# Designing a minibinder for a blue copper domain protein

The target is a blue (type 1) copper domain-containing protein from Bacteroidota.

Target sequence: MKKIILLTVLLFLSCSSDSSDDGYGQYDNGDSYNNSSDSGYPVSVSPNGMSDYMLSGKDRNGNISGNDPQIEFKVGDKISFTVSSSGHPFYLKTKASVGTADIIMGISNNGTSSGKISWTPTQAGTFYYQCSLHADMSGMIVITD

Starting binder: QNYADIYAFLERLKRRGRLTRSEEQRIAFYLRKWGKKNPRIREIIEQLAERNPRARRIYDAAQ

Predicted structure:
């Protein structure tokens, strides 16, 4: 009798549950798989003057926040940058230098100052987010296998 | 900012002794970005510079 409870958790595609608070919610869920790590890694970007980007969101180490933080992901992670940094074009680059050289190719909207950049890295390595205009507005992105 | 991964990276470079070009850029970035705010990062890079001519050049250029 005690083992039956574990099996009902696995069958919640169609069975009852009991609680409005979630943890497991209200369930039914018919969800495919629906937790934040499966839907990707959202990262919000805003400026701190000409000195820093302020990031918040999620990476492989947990929550990210603050000025120019180092952020870490794995090859194949779906990363979504929501950029709200008017006057500060936000580039994903292979070097931390101003200008538009050394950008990571194949990324739509790379260098936007307002909008969304979606990136799914295909190679491990060290990359950077960098304002094309202000040298101090930059941080490191570490991608591991 | 989680500095623990940065310390682990820099200590590994001290043990290995040679730097790739990407690692040179990474050390230069850490020194520029965090060297004044975090004396431990500066100290580890300085120790690396004692045994590595490329790291010495990077360290001296940031002074």
């Amino acid at each position: 009798m005690k083992k039956i409870i574990l099996l009902t958790v696995l069958l919640f595609l169609s069975c009852s549950s009991d609680s409005s608070d979630d943890g497991y919610g209200q369930y039914d869920n018919g969800d495919s798989y629906n937790n934040s790590s499966d839907s990707g890694y959202p990262v919000s970007v805003s400026p701190n003057g000409m000195s820093d980007y302020m990031l918040s969101g999620k990476d492989r180490n947990g929550n990210i926040s603050g000025n120019d933080p180092q952020i870490e992901f794995k090859v194949g992670d779906k990363i979504s940058f929501t950029v709200s940094s008017s006057g500060h074009p936000f580039y994903l680059k292979t070097k931390a230098s101003v200008g538009t050289a050394d950008i990571i190719m194949g990324i739509s909207n790379n260098g936007t100052s307002s909008g969304k950049i979606s990136w799914t890295p295909t190679q491990a390595g060290t990359f950077y987010y960098q304002c094309s205009l202000h040298a101090d507005m930059s941080g490191m992105i570490v991608i591991t296998d | 900012q989680n500095y623990a991964d940065i310390y682990a990276f820099l200590e590994r470079l001290k043990r290995r002794g040679r730097l790739t070009r990407s690692e040179e850029q990474r050390i230069a970035f850490y020194l520029r970005k965090w060297g004044k705010k975090n004396p431990r990062i500066r100290e580890i890079i300085e120790q690396l510079a004692e045994r590595n001519p490329r790291a010495r050049r990077i360290y001296d250029a940031a002074q």

Binding has not been measured; every structure and effect described here is a computed prediction.

## The Gln70 loop and the Met140 strand

Given Q1K, the model expects weaker binding than for the starting binder. The binder's N-terminal Gln1 lies against target Gln70 and hydrogen-bonds to its backbone, whereas lysine only grazes Pro69 and Gln70. The binder also shifts, and its Asp5 loses a hydrogen bond to target Asn61. The starting binder remains the working design.

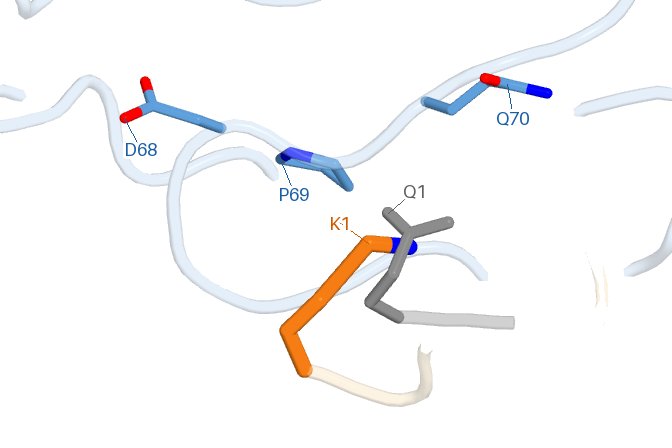
Q1K, with the old side chain in gray, the new one in orange, and target Asp68, Pro69 and Gln70 in blue. Throughout, dashed lines are the polar contacts of just the one model drawn; the text goes by what most predictions agree on, which may be fewer bonds.

Carrying R26S, the binder is predicted to be severely impaired. Arg26, on its second helix, hydrogen-bonds to target Thr126 and rests against Met140. Serine is probably too short to do either, and the model cannot place this design reliably.

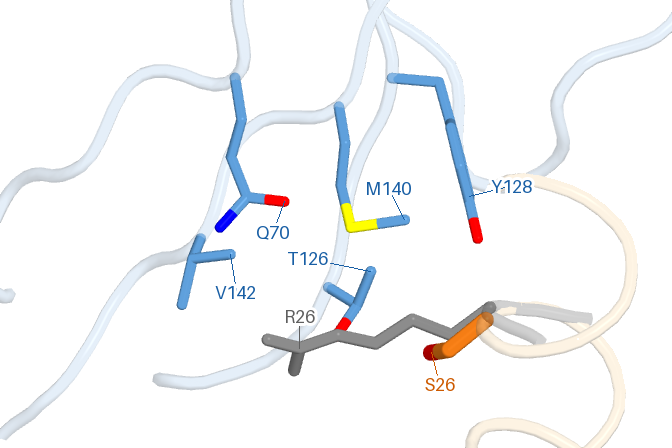
R26S, overlaid on the earlier pose, with target Thr126 and Met140.

Introduced together, R26K and Y30L are a large setback for predicted binding. Lys26 retains arginine's partners. Leu30, a turn along the helix, still meets target Met140 but loses tyrosine's hydrogen bond and packing with Gln70. Binder Gln1 and Lys33 also lose hydrogen bonds to the target backbone. Neither mutation can be blamed separately, and both are dropped.

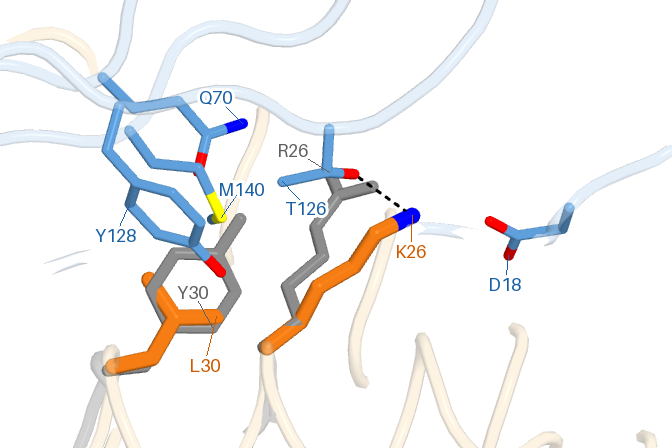
R26K and Y30L, with target Gln70, Thr126 and Met140.

## The surface around Glu72 and Lys95

Given D5R and Q25E, the model expects improved binding. On the binder's first helix, Asp5 holds a negative charge near target Glu72. Arginine replaces that likely repulsion with a salt bridge and keeps the hydrogen bond to target Asn61. Binder residue 25 only brushes target Lys95 and Tyr128, before and after. The pose shifts, costing binder Gln1 its hydrogen bond. Charge reversal seems the likelier cause of the gain, although this pair cannot establish it. Both mutations enter the working design.

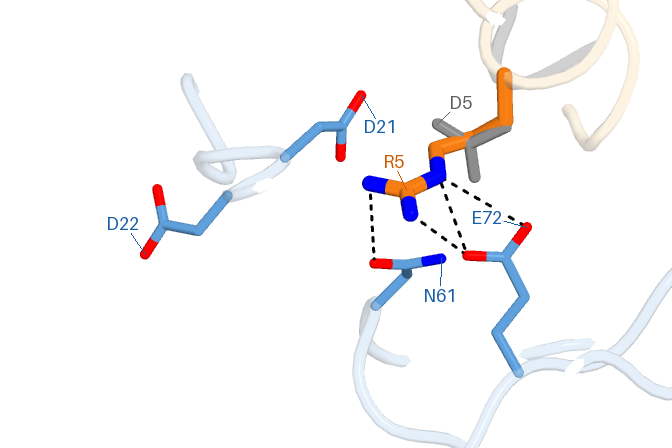
D5R, with the old binder overlaid on the new pose, beside target Asn61 and Glu72.

## Tyrosines on the binder's helices

Carrying Y30F, the binder is predicted to bind far less well than the working design. The ring still meets target Met140, but the hydrogen bond and packing with Gln70 disappear, and the binder shifts. Because only a hydroxyl is removed, its bond to Gln70 probably helps position the helix. Tyr30 stays.

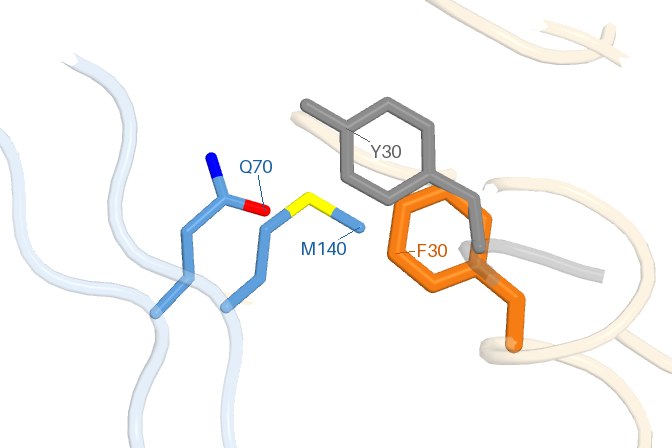
Y30F, with target Gln70 and Met140.

Introduced into the first helix, Y3F is an improvement for modelled binding. Neither tyrosine nor phenylalanine makes a lasting contact with the target here, so the contacts do not explain the gain. Phe3 is carried forward.

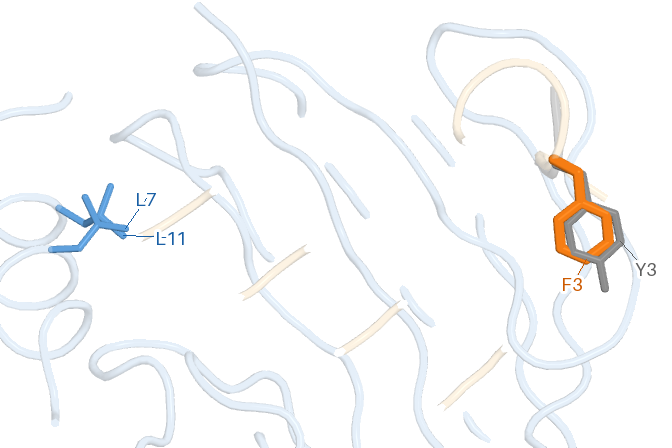
Y3F, with target Leu7 and Leu11.

## The second helix and the N-terminal edge

Given R26Y and K33N, the model expects greatly diminished binding. In the working design, Arg26 lies against target Thr126 and Met140. Binder Lys33 forms salt bridges with target Asp52 and Asp68 and hydrogen-bonds to the backbone of Asp136 and Ser138. Short, neutral asparagine is unlikely to replace that network, but the new design has no dependable placement to inspect and is discarded.

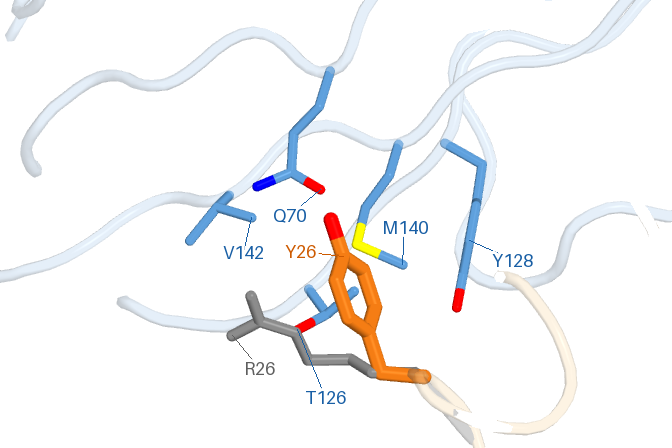
R26Y, overlaid on the earlier pose, with target Thr126, Tyr128 and Met140.

Carrying E25K and K33S, the binder is severely impaired in predicted binding. Binder Glu25 only skims target Tyr128, so losing the Lys33 network is the more plausible cause. However, the mutations are not separated, and the model settles on no reliable complex. Neither is kept.

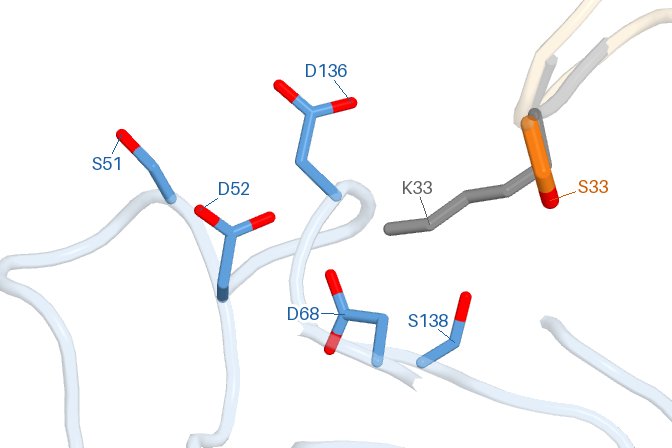
K33S, overlaid on the earlier pose, with target Asp52, Asp68, Asp136 and Ser138.

Introduced at the start of the first helix, N2H is roughly neutral for predicted binding. Like asparagine, histidine lies against target Gln70 and hydrogen-bonds to its backbone. Its added contact with target Pro69 brings no clear benefit, and the working design keeps Asn2.

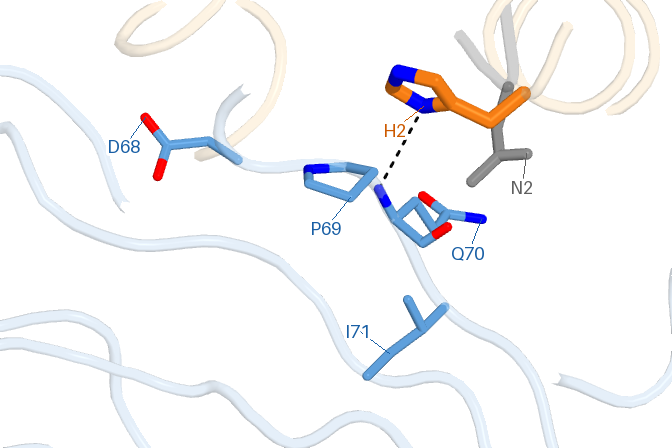
N2H, with target Pro69 and Gln70.

Given R26Y alone, the model expects much weaker binding. Tyrosine still meets target Thr126 and Met140 and even hydrogen-bonds to Thr126, but the binder moves. Its Asn2 and Arg5 gain contacts, while its Tyr30 and Trp34 lose packing with target Gln70 and Asp68, respectively, and its Lys33 loses the bond to Ser138. The rigid ring appears to fit only at the expense of the rest of the helix, so Arg26 stays.

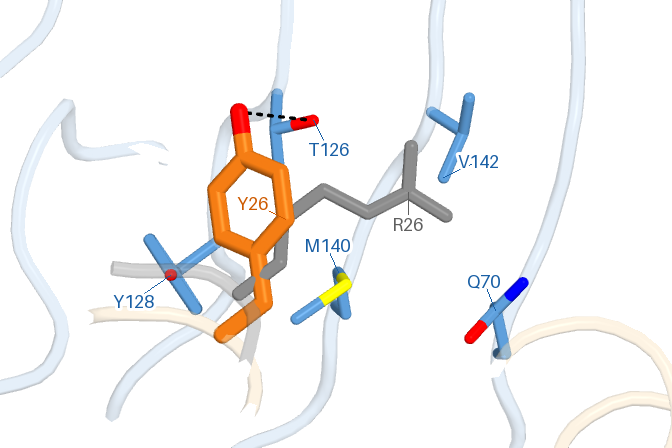
R26Y, with target Gln70, Thr126 and Met140.

Carrying F29L and R32M, the binder is predicted to be far poorer than the working design. Its Phe29 covers target Ala96, Tyr128, Ser138, Gly139 and Met140, whereas its Arg32 hardly reaches Ala96. Leucine may be unable to cover so broad a patch, though the new complex is too uncertain to show this and R32M may contribute. Both are dropped.

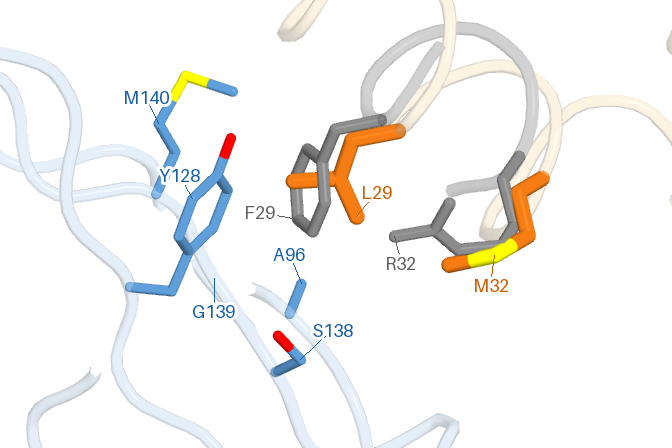
F29L and R32M, with target Ala96, Tyr128, Ser138, Gly139 and Met140.

## The target segment from Asp68 to Glu72

Introduced into the working design, N2F is an improvement for predicted binding. Phenylalanine gives up asparagine's hydrogen bond to the backbone of target Gln70 and lies against both Pro69 and Gln70. Aromatic rings pair well with proline, and this larger, less polar ring may suit the spot better than histidine does. Phe2 is carried forward.

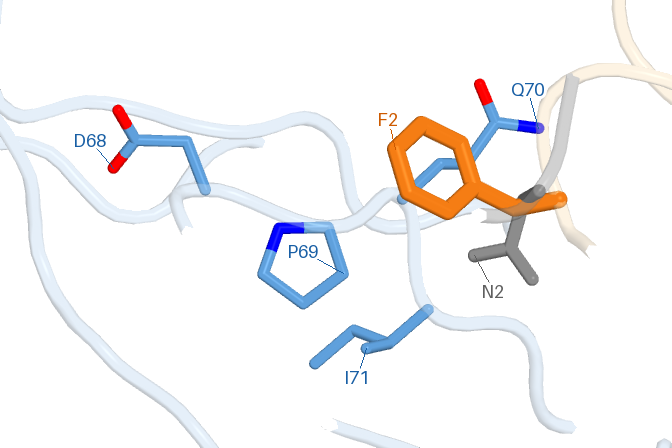
N2F, with target Pro69 and Gln70.

Given F2S, the model expects diminished binding. The ring's contacts with target Pro69 and Gln70 vanish, and serine finds no steady partner. Binder Arg5 also loses its packing with target Glu72, suggesting that bulk at position 2 helps seat the first helix. Phe2 stays.

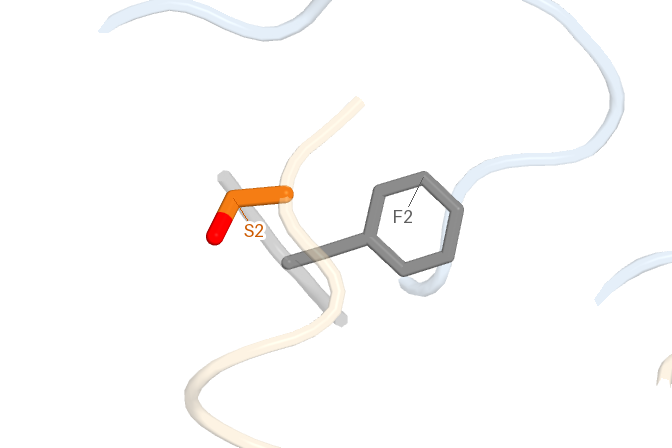
F2S, with the old binder overlaid on the new pose.

Carrying I6S, the binder is impaired in modelled binding. Ile6, on the first helix, rests against target Gln70. Serine hydrogen-bonds to that residue instead, and binder Arg32 gains a bond to the backbone of target Ala96, but binder Tyr30 loses its packing with Gln70. Enclosing the glutamine seems to be worth more than the added hydrogen bonds. Ile6 is retained.

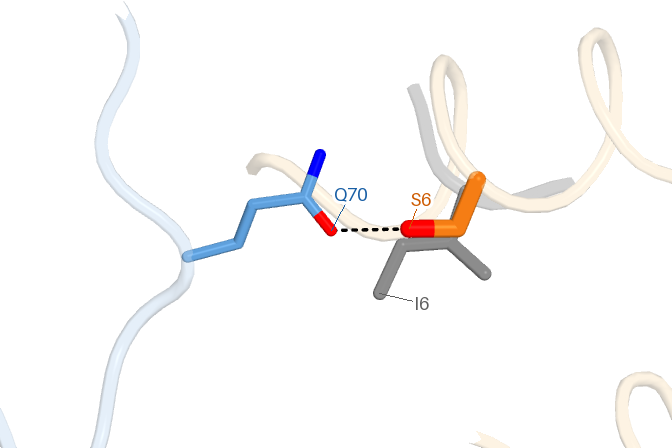
I6S, with target Gln70.

Introduced into the second helix, W34F is a large setback for predicted binding. Tryptophan leans on target Asp68, which is also a partner of binder Lys33. Phenylalanine makes no lasting target contact, probably because its smaller ring falls short. Trp34 stays.

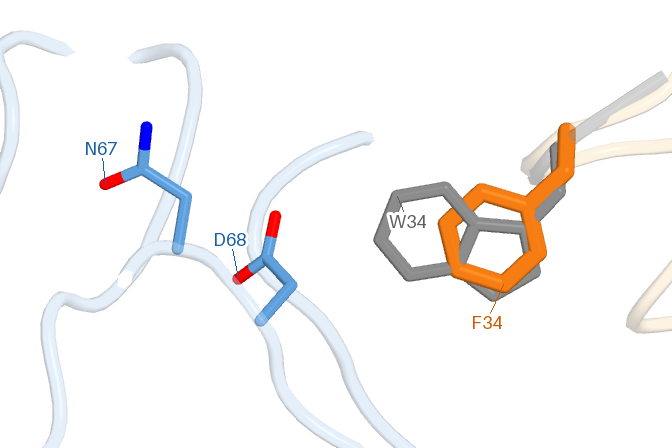
W34F, with target Asn67 and Asp68.

Given R5D, the model expects weaker binding. Aspartate hydrogen-bonds to target Asn61, but it gives up arginine's packing and replaces the salt bridge to Glu72 with a pairing of like charges. This reversion isolates position 5 and supports charge complementarity as a reason for the earlier gain. Arg5 is kept.

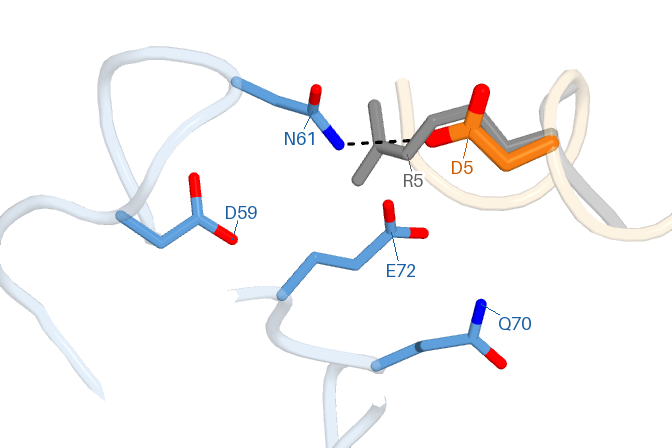
R5D, with target Asn61 and Glu72.

## The whole interface

The best design carries N2F, Y3F, D5R and Q25E. It is predicted to bind far better than the starting binder, and its interface is modelled with confidence.

Final binder: QFFARIYAFLERLKRRGRLTRSEEERIAFYLRKWGKKNPRIREIIEQLAERNPRARRIYDAAQ

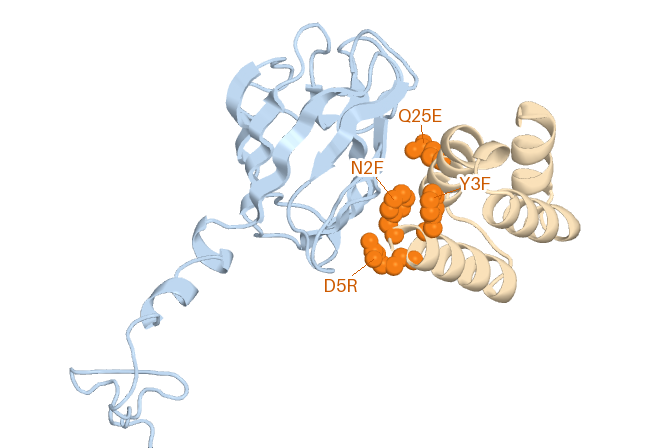
The final complex, with the target in pale blue, the binder in pale orange and the mutated side chains as orange spheres.

On the binder's first helix, the predictions favor phenylalanine at position 2 against target Pro69 and Gln70, a positive Arg5 opposite Glu72, and a nonpolar Ile6 beside Gln70. Binder Phe3 is favored for reasons the contacts do not reveal.

On the second helix, they favor the long Arg26 across target Thr126 and Met140, Tyr30 with its hydroxyl directed at Gln70, and the large Trp34 ring against Asp68. Binder Phe29 covers the patch around target Gly139, and binder Lys33 pairs with Asp52 and Asp68. Both appear important, although neither is mutated alone. Binder Glu25 forms a salt bridge with target Lys95 in the final complex, but its separate value is unknown.

The predictions disfavor a negative charge at binder position 5, serine at 2, 6 or 26, and tyrosine at 26. They also warn against the seemingly conservative change to phenylalanine at 30 or 34. A new hydrogen bond is a poor trade in these designs when it comes with the loss of neighboring packing.